Side-chain edits in a minibinder against a Paenarthrobacter transcriptional regulator

The target was a winged helix-turn-helix transcriptional regulator from Paenarthrobacter.

Target sequence: MGGKIRLEDRECPLSTALGYVGEWWTMLILHDCFDSYSRFDQFQENIGLSSSMLTSRLRVLVEQGLLEKRPYQSNPPRHEYILTEKGRSLRPVLVAMAAWSNSRLDPSERAMILVDSETGMEVEPVLVDRTSGRRVDDQAHAFTAGPAASPAMRARYSARANDGSH

Starting binder sequence: MLSLYERIIASFDREKAANPDENPLDIFLRVAERLEREALASGDNPYVASVMKEGGVSEYEALFLIAESAADALEKRYGRIFSASQ

The two are predicted to dock like this:
């Protein structure tokens, strides 16, 4: 039931992203890793997941290539979990998610904020196009069929392109 | 008396046989969390205590080491288990 995916959902980049970050614990563990936590006991203390949950989730993150498991002790065997380049590339996603949640709060109600490390001032992250510097997280920007789109994906967006009014 | 490790393996085997099309990650988590909760509730699991003593580790770390060992054994037996679902 929950594992059945429509054909167009298989090629959607949001479906791909949710395969990595669609579980609630993923961003919490990755956030700890960005804060330089790397060990099971640190994740347990910070997040409060059970040992079996952490076993399962850390193994998934390693299998996905987001974390690398490194031994640092042999008796007992203990490991660190370190962000890979792929894992580090999720920081903008984490930042955007936290910013969205904080945007629903008065500033005085925010428990964790993103700041400029030099000034200590809270910043408001936005998504911009690298080339133009313009915001792309607004209504002036839209998804459309890409070069690898299936016929179904092309059909989804061809009516909008033919409309010409948007 | 089966150790917590052996109970995780045996319970996974039964659940996998009963649910051949279920995502094995979901089976592992369901089985391991239940048995971990039972071990904590009993307050005196001798296998957990033995791991704590031998390793000089907390109860939660002992449970993590046991779950890790069970996960390794199950992947050897069944292949990949800890792939994220889509």

All structures and outcomes described here were computed by a structural model, and however plausible, they have not been verified by measurement.

The first trial introduced L63I, F64K and E75K into the starting binder, which served as the parent sequence, the best design so far. By the model, the variant was far less likely to bind, and it could not be placed reliably on the target. In the binder's fourth helix, L63 had grazed target S51, F64 had rested against target F40, L54, T55 and L58, and E75 had formed a salt bridge with target R59. Lysines would bring charge to a largely nonpolar patch and repel the arginine, though neither effect was isolated.

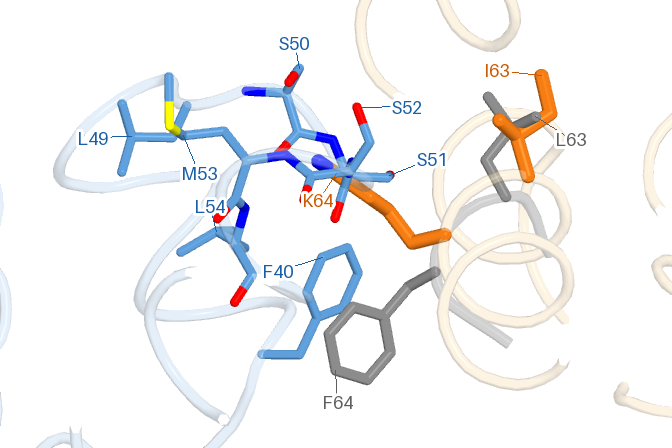
F64K and L63I, overlaid on the earlier pose near target F40, S51 and L54, with old side chains gray, new ones orange and target residues blue. These views use one predicted model apiece and draw its polar contacts as dashes; the discussion ignores those that don't recur across predictions.

The second trial combined E33D, E68H and D72E, which were predicted to diminish binding greatly. Binder E33, in the second helix, had hydrogen-bonded to target S50. In the fourth helix, E68 had paired with target R59 and K69, and D72 with R59. No dependable pose emerged, but a mostly uncharged histidine would be a poor substitute for an acid between two positive groups.

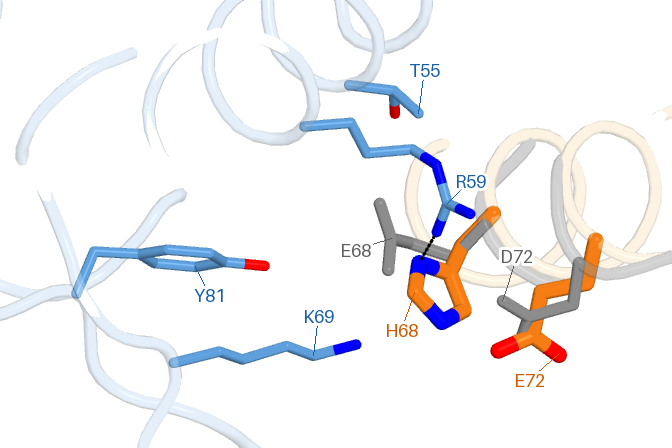
E68H and D72E with target T55, R59 and K69.

The third trial, G56R, left predicted binding about the same, and the edit was not kept. Glycine and arginine alike only brushed target R78 from this binder loop, which suggested a position peripheral to recognition.

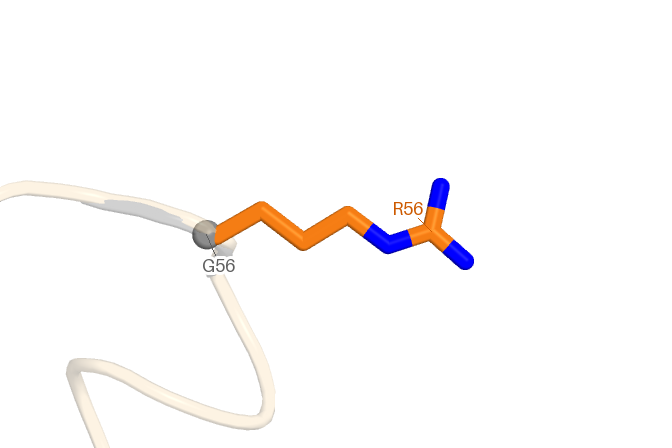
G56R, with no target residue close enough to be drawn.

With E33D, E68D and E75Y, the fourth trial gave a binder much less likely to bind, by the model. Binder D33 hydrogen-bonded to target S52 instead of S50. D68 kept the salt bridges to target R59 and K69 and added a backbone hydrogen bond with R59. Y75 gave up its position's salt bridge to R59 and only skimmed target E63. That lost charge pair was a plausible cost, but the edits could not be judged separately.

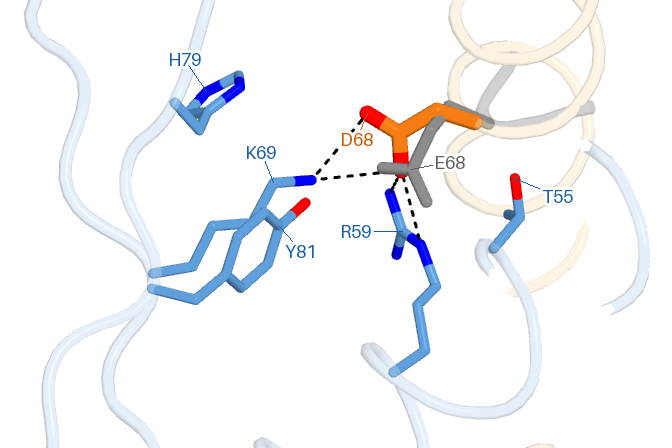
E68D with target T55, R59 and K69.

In the fifth trial, L25E was predicted to diminish binding. The leucine, in the binder's second helix, had lain against target V60, whereas the glutamate hydrogen-bonded to target S56 and formed a salt bridge with R57. Charged groups must shed water to pair, and these new bonds apparently did not repay that cost and the lost hydrophobic contact.

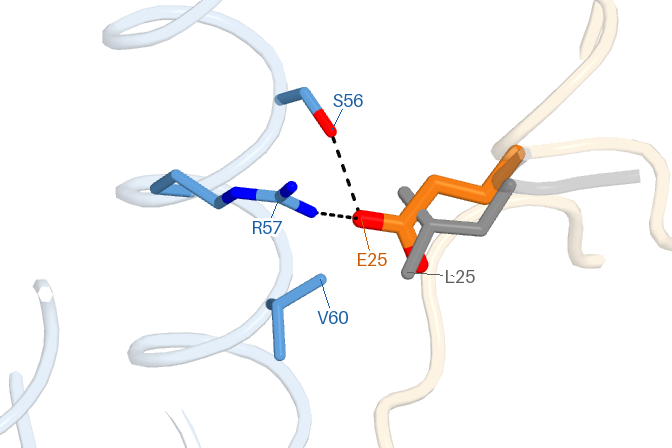
L25E with target S56, R57 and V60.

The sixth trial brought together L25M, L29T and L63K, and the model found the result less likely to bind. Binder M25 touched target S56 as well as V60, T29 stayed against target M53 and hydrogen-bonded to S56 and R57, and K63 remained marginal. Elsewhere, binder E36 lost its contact and backbone hydrogen bond with target S51 and a hydrogen bond to S52. The local gains may have come at the expense of this polar anchor.

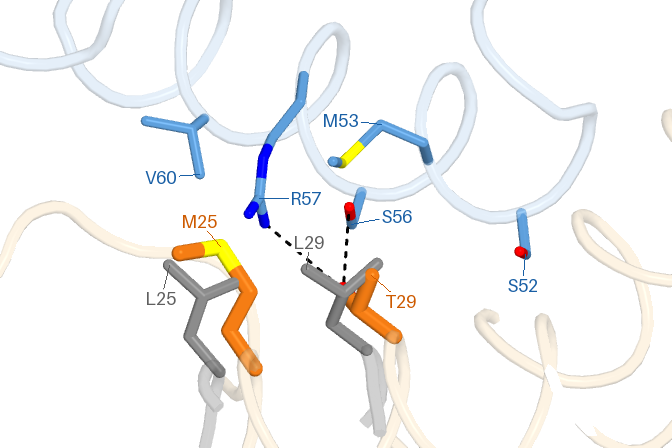
L29T and L25M with target M53, S56, R57 and V60.

L65I, E68Q and R80I made up the seventh trial. Predicted binding fell sharply, and the model settled on no convincing complex. Binder L65 had been just within reach of target P76 and P77, while R80, in a loop, had paired with target E63. Neutral glutamine and isoleucine could not reproduce the salt bridges of E68 and R80, although the share of each edit remained unknown.

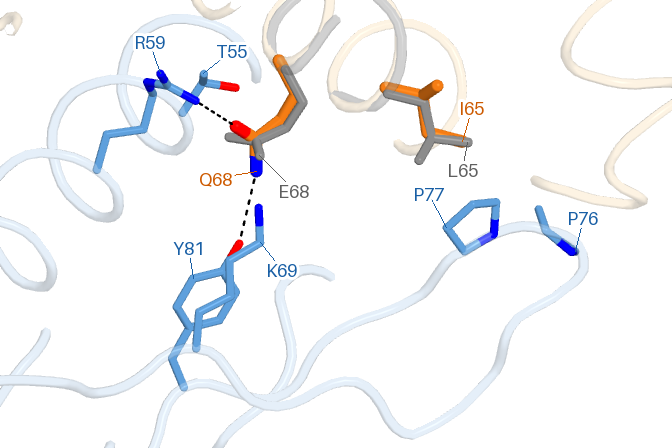
E68Q and L65I with target R59, K69, P76 and P77.

The eighth trial tested E68D alone. It was predicted to boost binding, and the variant became the parent sequence. The aspartate gave up contact with target T55, kept both salt bridges and gained the backbone hydrogen bond with R59. Binder F64 now reached target Y81 and L65 settled against P76, although binder E61 came near the like-charged target D41. A shorter acid seemed to seat the helix more snugly. The fourth trial's loss therefore probably arose from E33D, E75Y or the combination.

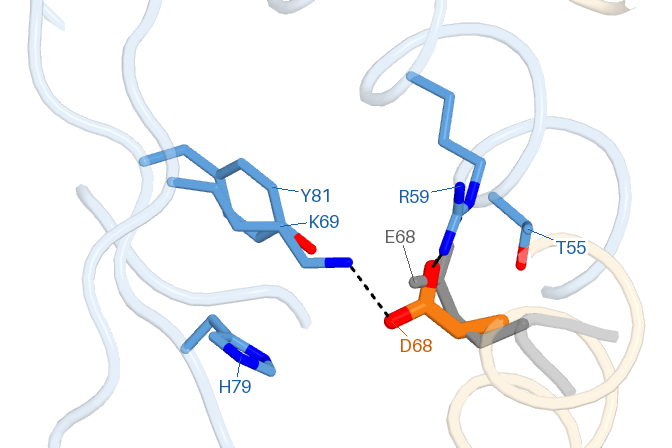
E68D with target R59, K69 and Y81.

In the ninth trial, L25V, E33Q and A84L made the binder more likely to bind, by the model, and all three were carried into the parent sequence. Binder V25 touched target V60 more lightly than leucine had, and position 33 had only faint contacts before and after. In the terminal loop, A84 had met target Q64, while L84 lay against E23 and V60. The larger hydrophobic side chain may have taken over the covering of V60, but no variant isolated it.

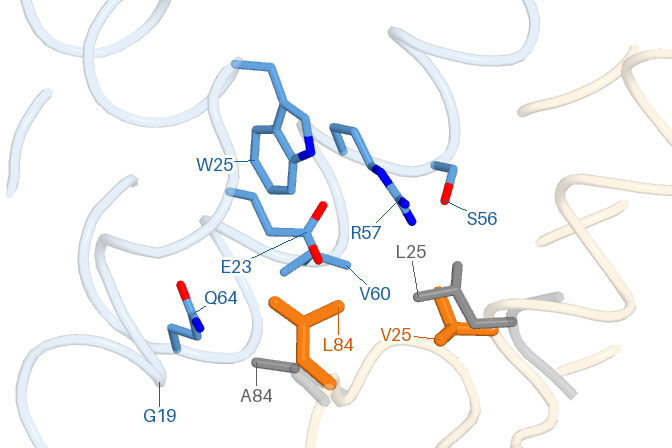
A84L and L25V with target E23, V60 and Q64.

The tenth trial, S42T, Y60D and D68A, was predicted to diminish binding severely. Binder position 42 made no lasting target contact with either residue. D60 kept a backbone hydrogen bond with target S51 but exchanged the tyrosine's contact with F40 for a hydrogen bond to Q44. A68 lost the salt bridges to target R59 and K69, and binder E36 and F64 slipped from target S51 and Y81, respectively. Losing either the ring or the acid could have been responsible.

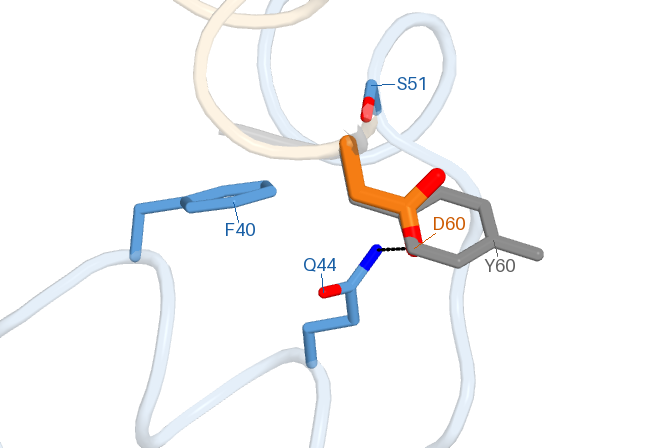
Y60D with target F40, Q44 and S51.

The eleventh trial applied V57I, L65Y and R80D, leaving the binder far less likely to bind, by the model. Binder position 57 stayed barely in reach of target R78. Y65 lost the leucine's contact with target P76, D80 set a negative charge beside target E63 in place of a salt bridge, and binder D68 lost its backbone hydrogen bond. Repulsion and a poorly fitting ring were both plausible causes.

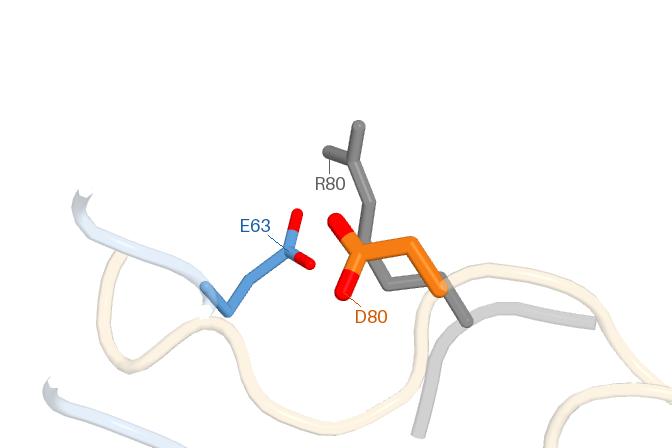
R80D with target E63.

E75D, the twelfth trial, was predicted to diminish binding. The glutamate had bridged to target R59 despite lying near the like-charged E63. The aspartate scarcely reached R59, and binder R80 lost its close fit against E63. The same shortening that had helped at position 68 apparently left this acid too far from its partner.

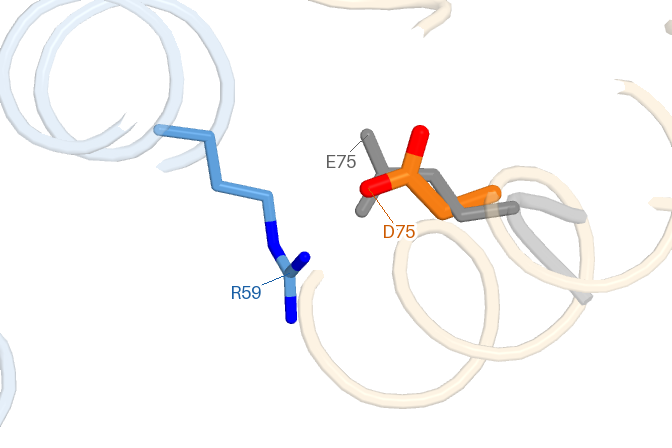
E75D with target R59.

For the thirteenth trial, S83K, the model showed no appreciable change in the likelihood of binding, and the parent sequence stood. In the binder's terminal loop, lysine lay against target E63, which serine had only grazed. No salt bridge appeared, so proximity to an opposite charge seemed insufficient.

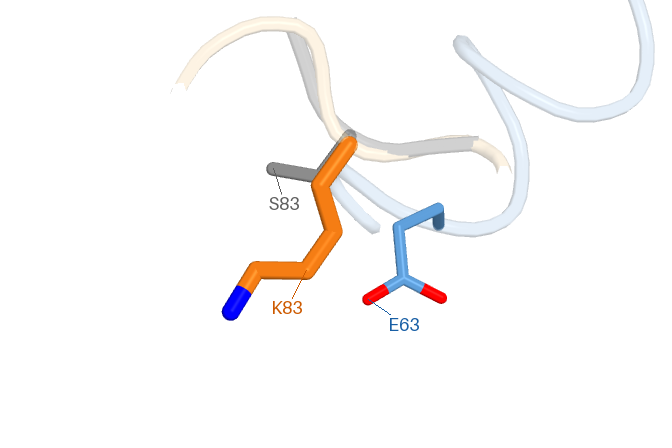
S83K with target E63.

The fourteenth trial, A71G, was about neutral for predicted binding and was not retained. The alanine's methyl group, in the binder's fourth helix, had rested on target R59, and glycine all but lost that contact. It evidently mattered little beside the surrounding salt bridges.

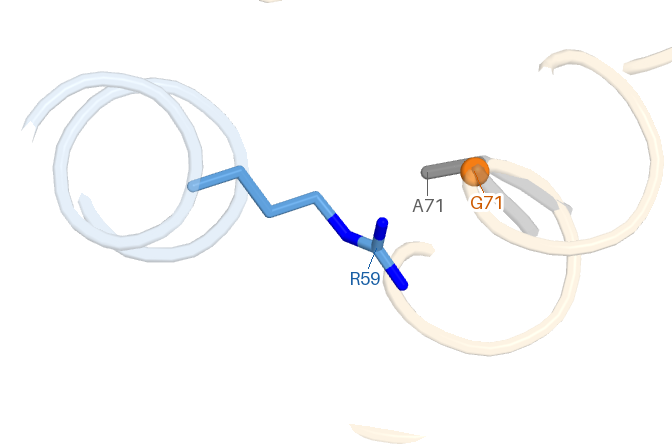
A71G with target R59.

After R80S in the fifteenth trial, the binder was about as likely to bind as before, by the model, and arginine was kept. Serine replaced the salt bridge to target E63 with a hydrogen bond. A positive charge thus appeared dispensable here, and the earlier losses involving R80I and R80D could not be explained simply by its removal.

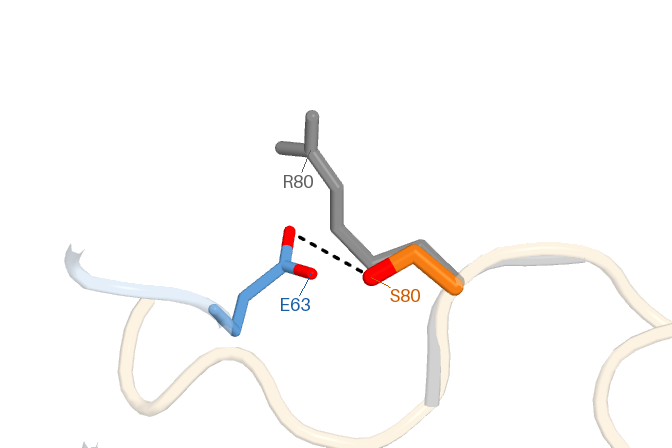
R80S with target E63.

The sixteenth trial introduced A32F, with little predicted effect on binding, and the parent sequence was unchanged. Alanine, in the binder's second helix, had hardly met target S52. Phenylalanine spread over S51, S52 and T55, and binder Q33 gained contact with S52. These small polar residues perhaps offered an aromatic ring little hydrophobic reward.

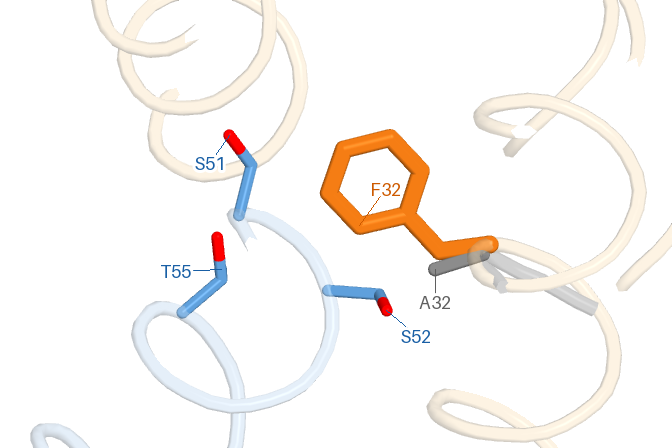
A32F with target S51, S52 and T55.

In the seventeenth trial, L29A, A71E and L84F were predicted to diminish binding drastically, and no trustworthy pose was found. Binder L29 had covered target M53, A71 had adjoined R59, and L84 had met E23 and V60. Less cover for the methionine, an extra acid crowded among the binder's others, or an oversized ring could each have contributed.

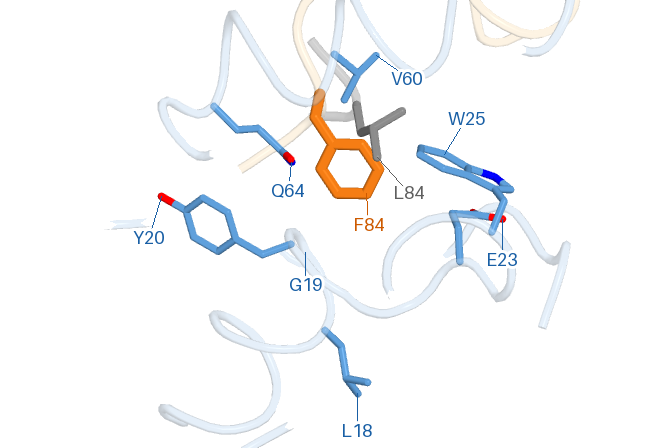
L84F with target E23, V60 and Q64.

The eighteenth trial made the single edit F64T, and the model judged the binder much less likely to bind. Phenylalanine had contacted target F40, L54, T55, L58 and Y81. Threonine kept only F40 and added a hydrogen bond to S51, while binder E61 and L65 lost their contacts with target F40 and P76. The ring appeared both to fill a hydrophobic site and to hold its neighbors in place.

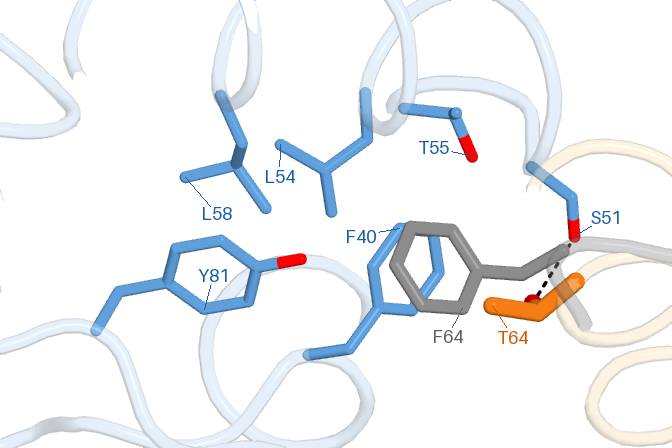
F64T with target F40, S51, L54, L58 and Y81.

The best design overall came from the ninth trial and carried L25V, E33Q, E68D and A84L. By the model, it was far more likely to bind than the starting binder, and its interface was predicted with confidence.

Final binder sequence: MLSLYERIIASFDREKAANPDENPVDIFLRVAQRLEREALASGDNPYVASVMKEGGVSEYEALFLIADSAADALEKRYGRIFSLSQ

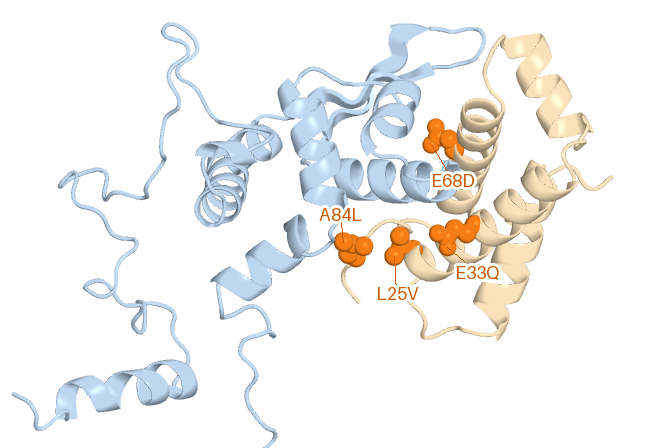
The final complex, with the target pale blue, the binder pale orange and side chains that differ from the start as orange spheres.

The predictions favored a large hydrophobic side chain at binder position 64, phenylalanine among those tried, against target F40, L54, T55, L58 and Y81. Beside it they favored acids of the right reach: aspartate at 68 for target R59 and K69, and glutamate at 75 for R59, alongside D72. The best design also set binder Y60, L29, L65 and L84 against target F40, M53, P76 and V60, respectively, with E36 bonded to S51 and S52 and E61 paired with R78, though none of these was tested alone.

The model disfavored a small polar residue at binder position 64, an acid at 25 and a shortened acid at 75. Variants that removed the charge at 68 or put an acid at 80 also fared badly, always in company with other edits. The single edits at 32, 56, 71, 80 and 83 made little predicted difference, and new polar bonds did not make up for lost hydrophobic contact at 25 or 64.